Reshaping a minibinder against a 4Fe-4S domain-containing protein

The starting design is a 73-residue minibinder that rests its second and third helices against a 4Fe-4S domain-containing protein, mostly along the helix at the beginning of the target's chain. All structures and outcomes here are model predictions, untested by experiment.

Target sequence: MDIMEIVAGLMELSARTAPKASGQDYVESKILTGDILDQLADEMAKFGQEVKKVNFDRDGNNVRNSDAVLLLSLKEPRDAGLNCGACGYEDCASYRSAGKKEGPEFKGPICAWRLLDLGIALGSAVKTASILNADNRIMYRVGVVARKMGLIEGDIVVGIPISATGKSIYFDRKN

Starting binder: GKDSEFSRLFKKLMENGTVQQLVGIGIIAAQRYFAYKNSPDNSEENKRLVEQYLDQAAEAVEKAKELWDEQNQ

Structure prediction before any mutation:
């Protein structure tokens, strides 16, 4: 395992151990390395052209130039049972009765608390990357295309490409 | 020294550490790997420490994943 795979593994473990609402965990993860990164980059550029959306090619180039990509998804997330209305439904029974539908990029609706679980997992992962000085960026477009390619299962997928940093440099202005 | 103190703690946590403790010591091992790897010191001892911390970080990740999978079966 090279160092960037180790960094991605620590990020994945940080995301997996992050707190989840009601102790229910619908977060899934996968680490991509090697030739699949070029394939994902190519499919991102293709997808952006097909659907006429900007920046899929830009984000695809970031993936191509990365050492690894961590994917996080919510797999078939269930409501938290709180009847809070944050998802826009009157109660969780109404949410469940409406059923899930495939959208243009992701499947929804998704309970607000499950999206918060994913956000906390993403934040935990990128905090670990930052502690190790790995360049990283949370990229939804990576997730859209990785999901379409079947690289990971989930209703929503988000990707975090990582690369080894150059130096962190603080400039001394004593000139 | 600090490297031998780390190795003693690392061994202890590999035997009896929680998933979170293994992630924590794995992060520290990776930080030390980068510190020694990016050092201009080309000594044989420095090269040995680079390899040691790389191996320890990898072992921590593998053990933490193993424990996580066991706890979530």

The interface is largely hydrophobic. From the binder's second helix, Val23, Ile27, Ala30 and Phe34 cover target residues including Leu13, Leu10, Leu132 and Val7. From the third, Leu54, Ala57 and Ala58 gather around the target's Ile6. Binder Gln20 hydrogen bonds to target Thr17, and binder Lys65 forms a salt bridge with target Glu12. Each round makes swaps in the best design so far.

Round one pairs Gly26Phe with Ala58Trp, and the variant is predicted to engage the target far less strongly than the starting design. Gly26 only grazes the target's Leu10, while Ala58 sits against Ile6. The variant has no reliable placement, so crowding by the new rings is only a guess.

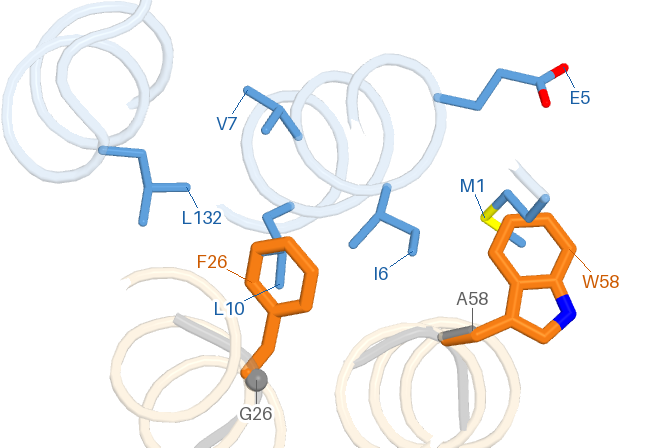
Gly26Phe and Ala58Trp overlaid on the earlier pose near target Ile6 and Leu10, with old side chains gray, new ones orange and target residues blue. Here and below, any dashes link polar atoms that lie close in one sampled model; only those that persist from model to model count as bonds in the text.

With Ala64Leu and Trp68Glu, the design behaves in the model as a badly compromised binder. Leu64 keeps alanine's contact with target Leu13, and Glu68 adds a salt bridge to Arg16, where the tryptophan rested. But binder Lys65 loses both Glu12 and Leu13, and Gln20 loses its packing against Thr17. The new charge pair apparently cannot cover those losses.

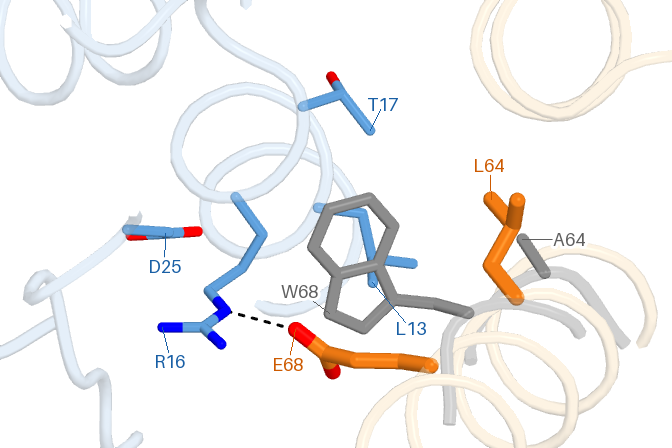
Trp68Glu and Ala64Leu beside target Leu13 and Arg16.

Next come Gln20Thr and Ala64Leu, which seem to strongly disfavor formation of the modelled complex. No dependable pose emerges. Threonine may be too short to reach the target's Thr17 as glutamine does, but leucine has now featured in two poor variants, so either swap could be responsible.

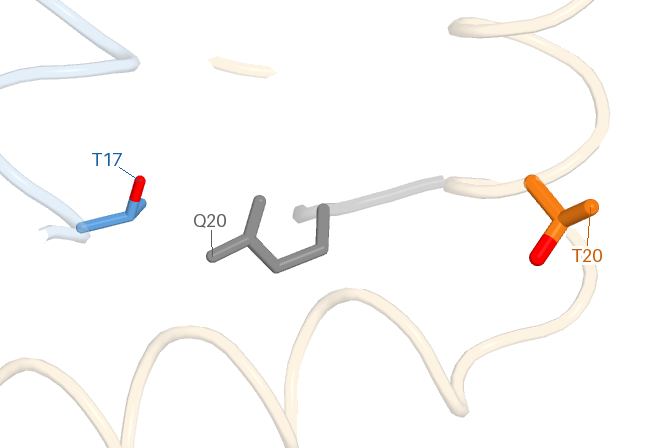
Gln20Thr overlaid on the earlier pose beside target Thr17.

The Gly26Trp and Phe34Trp variant is expected to engage the target far more weakly than the best design so far. Phe34 ordinarily covers the target's Ile3 and Val7, and the variant's placement is uncertain. Both rings tried at binder position 26 accompany a failure, hinting at little room beside Leu10, though neither is tested alone.

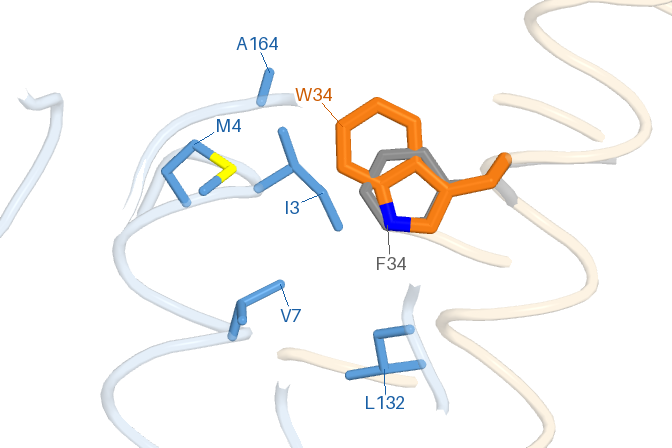
Phe34Trp overlaid on the earlier pose near target Ile3 and Val7.

Ala57Met with Ala64Met gives a severely compromised binder in the prediction, again without a trustworthy pose. These third-helix alanines already touch the target's Ile6 and Leu13, respectively. Where a methyl group is enough to reach, a long side chain may hold the helices apart.

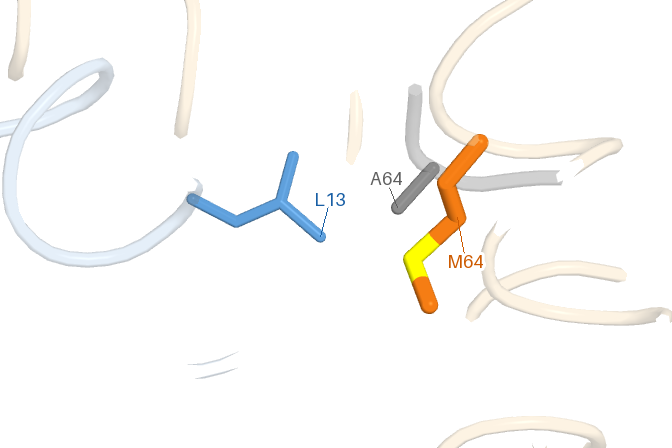
Ala64Met overlaid on the earlier pose beside target Leu13.

Round six brings Val23Ile and Lys65Arg, which the model suggests favor complex formation. Isoleucine keeps valine's contact with target Leu13 and extends to Thr17, although binder Gln20 stops packing there. Arginine preserves both the Glu12 salt bridge and the Leu13 contact. Modest growth with the same chemistry may improve the fit, though the credit cannot be divided. Both swaps carry forward.

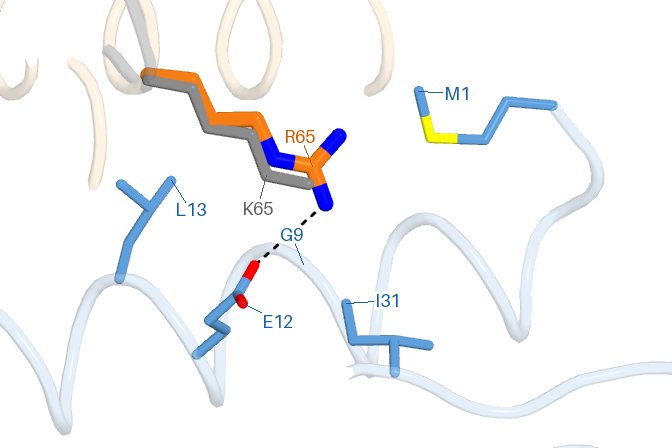
Lys65Arg beside target Glu12 and Leu13.

Given Val61Tyr and Ala64Trp, the binder is predicted to engage the target much less strongly than the new best design, and its position is unresolved. Val61 normally lies against the target's Gly9 and Leu10, and Ala64 against Leu13. Glycine lets a neighboring helix approach closely, an arrangement that bulky rings would plausibly obstruct.

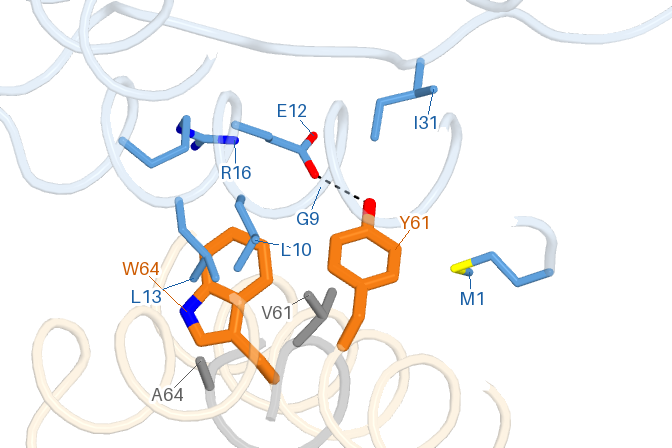
Val61Tyr and Ala64Trp near target Gly9, Leu10 and Leu13.

The Ser39Leu and Ala58Phe variant behaves computationally as a binder roughly equivalent to the best design so far. Ser39, in a loop, brushes the target's Tyr170, whereas leucine finds no lasting partner. Phe58 keeps Ile6 and adds Met1, and binder Val61 gains Leu13, but Ala57 loses Ile6 and Glu62 loses Met1. A ring can fit at 58, with gains and losses that appear to cancel. Neither swap is kept.

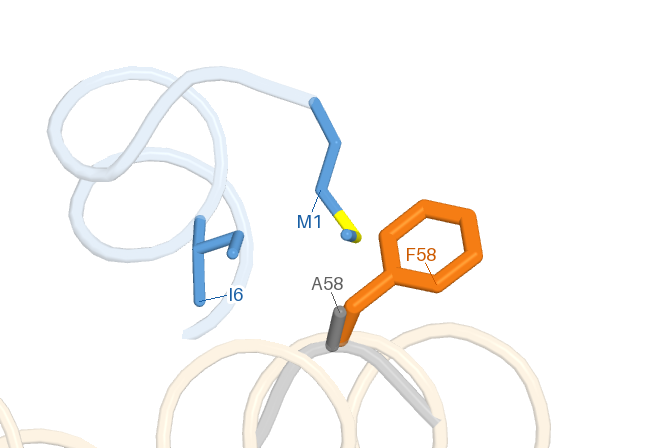
Ala58Phe beside target Met1 and Ile6.

Gln20Arg and Arg65Lys together seem to weigh heavily against the predicted complex, leaving no credible pose. Lysine bridged to the target's Glu12 in the starting design, so suspicion falls more on Arg20. It replaces the hydrogen bond partner of Thr17 with a longer, charged group, but its effect is not isolated.

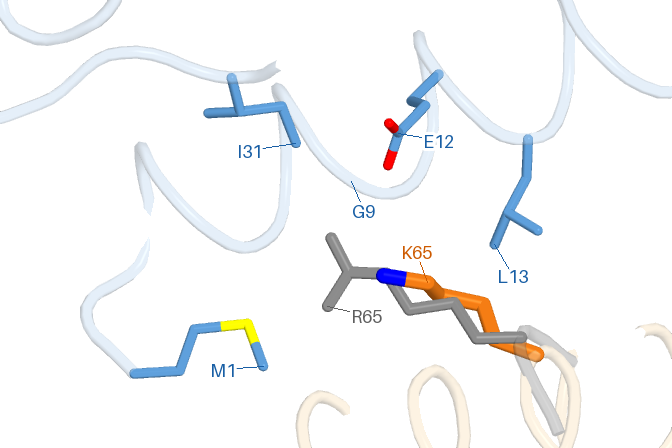
Arg65Lys overlaid on the earlier pose near target Glu12 and Leu13.

In round ten, Leu54Ala and Arg65Tyr yield a variant computed to engage the target less strongly than the best design so far. Leu54 covers target Ile3 and Ile6, while alanine hardly reaches Ile6. Tyrosine touches Gly9, Glu12 and Leu13, but trades the Glu12 salt bridge for a hydrogen bond. Binder residues 57, 61 and 62 also shed contacts. Reduced hydrophobic cover and the missing charge could both matter.

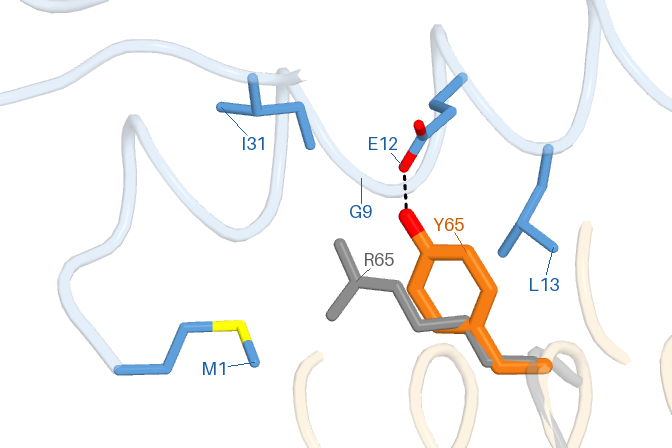
Arg65Tyr against target Gly9, Glu12 and Leu13.

Ala58Val with Arg65Glu is modelled as a greatly compromised binder. Valine still meets the target's Ile6 and glutamate still meets Leu13, but a negative charge now sits close to Glu12. Repulsion is a likely contributor. Binder Leu54 and Ala57 also let go of Ile6, and Glu62 of Met1.

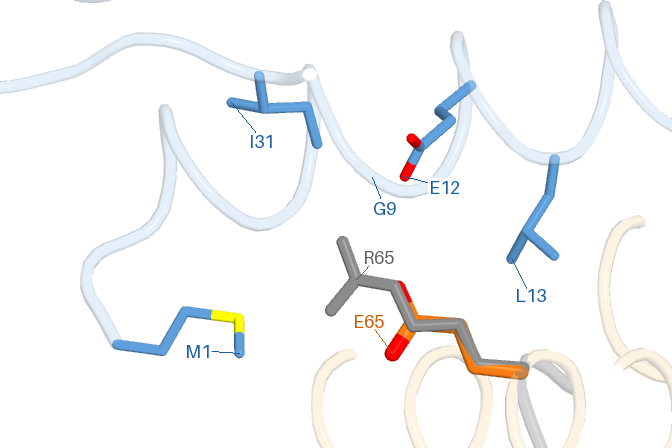
Arg65Glu beside target Glu12 and Leu13.

Ala30Asp and Leu54Ile appear to sharply disfavor complex formation, and the model cannot settle on a pose. Ala30 faces the target's Leu132, a hydrophobic setting where burying a carboxylate should be costly. Isoleucine branches nearer the backbone than leucine and might also fit Ile3 and Ile6 less well.

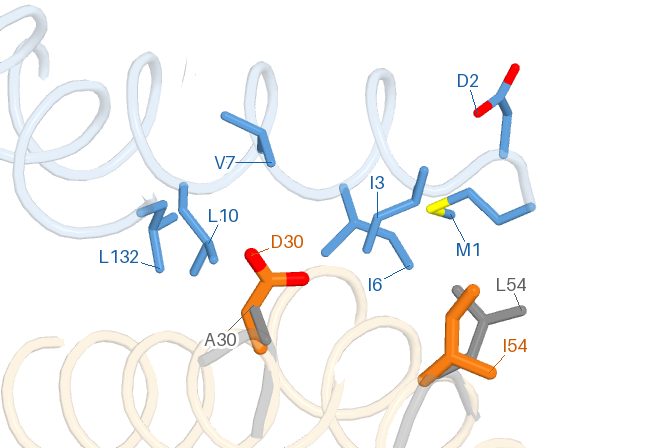
Ala30Asp and Leu54Ile near target Ile3, Ile6 and Leu132.

The Ala30Leu and Ala57Ser variant has a predicted hold on the target far weaker than that of the best design so far. Leu30 still touches target Leu132, but Ser57 only skims Ile6. The binder shifts, with Phe34 losing Val7 and Leu54 losing Ile3. Leucine may be acting as a wedge, while polar serine is a poorer match for Ile6.

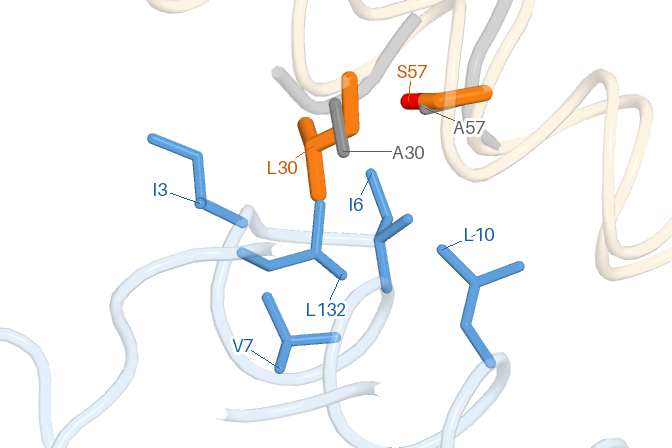
Ala30Leu and Ala57Ser near target Ile6 and Leu132.

Ala30Met, also paired with Ala57Ser, behaves as a heavily compromised binder in the model. Methionine reaches beyond target Leu132 to Ile6 and Val7, yet binder Phe34 loses Val7 and Arg65 loses Leu13. Ser57 makes only glancing contact with Ile6 and Leu10. Since this round and the previous one share the serine, the larger residues at 30 cannot be blamed alone.

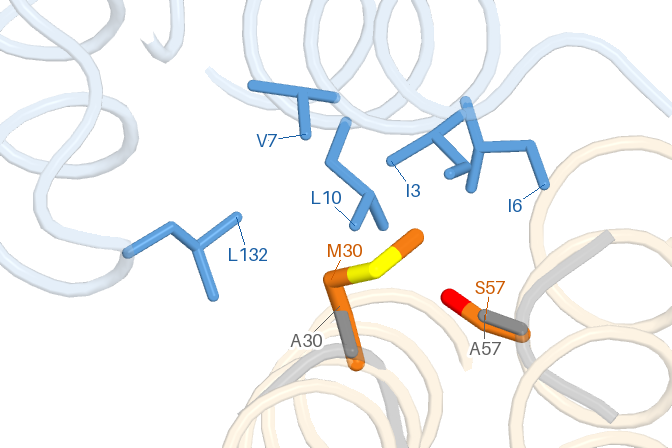
Ala30Met and Ala57Ser near target Ile6, Val7 and Leu132.

Asn38Asp and Ala57Asn seem to strongly discourage the computed complex, with no firm placement. Asn38 makes a backbone hydrogen bond to the target's Tyr170, which aspartate could in principle retain. Asparagine at 57 brings a larger, polar group toward Ile6, consistent with that spot preferring something small and nonpolar.

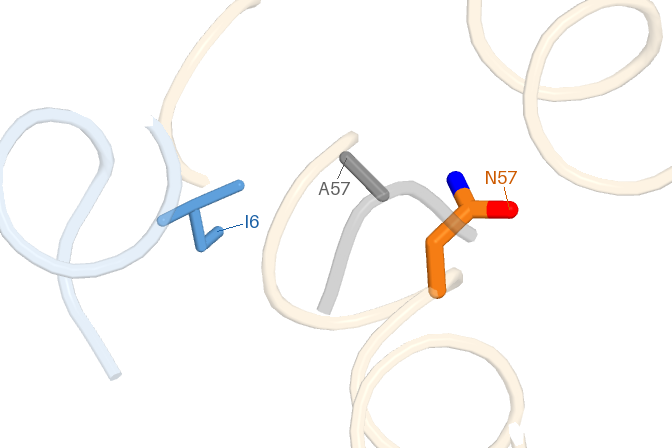
Ala57Asn overlaid on the earlier pose beside target Ile6.

With Gly24Asp and Glu62Leu, the binder is predicted to engage the target more strongly than the best design so far. Neither glycine nor aspartate at 24 has a consistent target contact. Leu62 touches the target's Met1, as glutamate did, and binder Gln20 loses its hydrogen bond to Thr17. The contacts do not explain the gain, though leucine is a natural partner for methionine and replacing glycine may steady the second helix. Both swaps are kept.

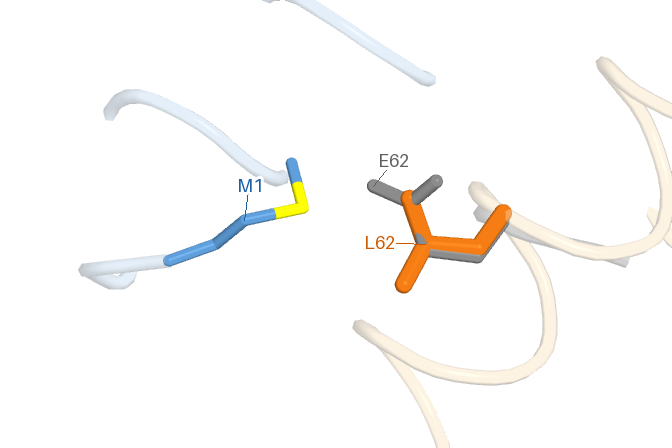
Glu62Leu beside target Met1.

This is the best design overall, carrying Val23Ile, Gly24Asp, Glu62Leu and Lys65Arg. It is predicted to bind far better than the start, with a confidently modelled interface.

Final binder: GKDSEFSRLFKKLMENGTVQQLIDIGIIAAQRYFAYKNSPDNSEENKRLVEQYLDQAAEAVLKARELWDEQNQ

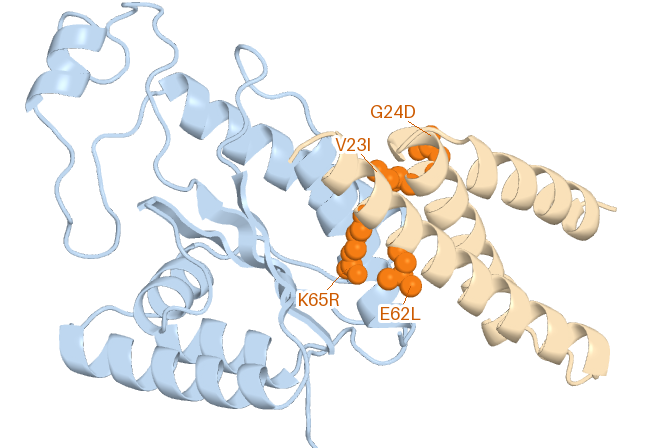
The final complex, with the target pale blue, the binder pale orange and side chains that differ from the start as orange spheres.

For this target, the predictions favor a close hydrophobic fit. Binder Tyr33, Phe34 and Leu54 cover the target's Ile3, with Phe34 extending to Val7 and Leu54 to Ile6. Ile27 spans Leu10, Thr128 and Leu132, Val61 meets Gly9 and Leu10, and Ile23 covers Leu13 and Thr17. At the ends of the site, Leu62 rests on Met1 and Trp68 on Arg16. Binder position 65 is best served by a long, positive side chain that pairs with Glu12 while lying against Leu13.

The predictions also favor keeping the binder's Gly26, Ala30, Ala57 and Ala64 small, whereas 58 can accommodate phenylalanine. Because every swap comes with a partner, these preferences remain inferences. They argue against bulk where the helices meet closely, polar groups facing the target's Ile6 or Leu132, and negative charge beside Glu12.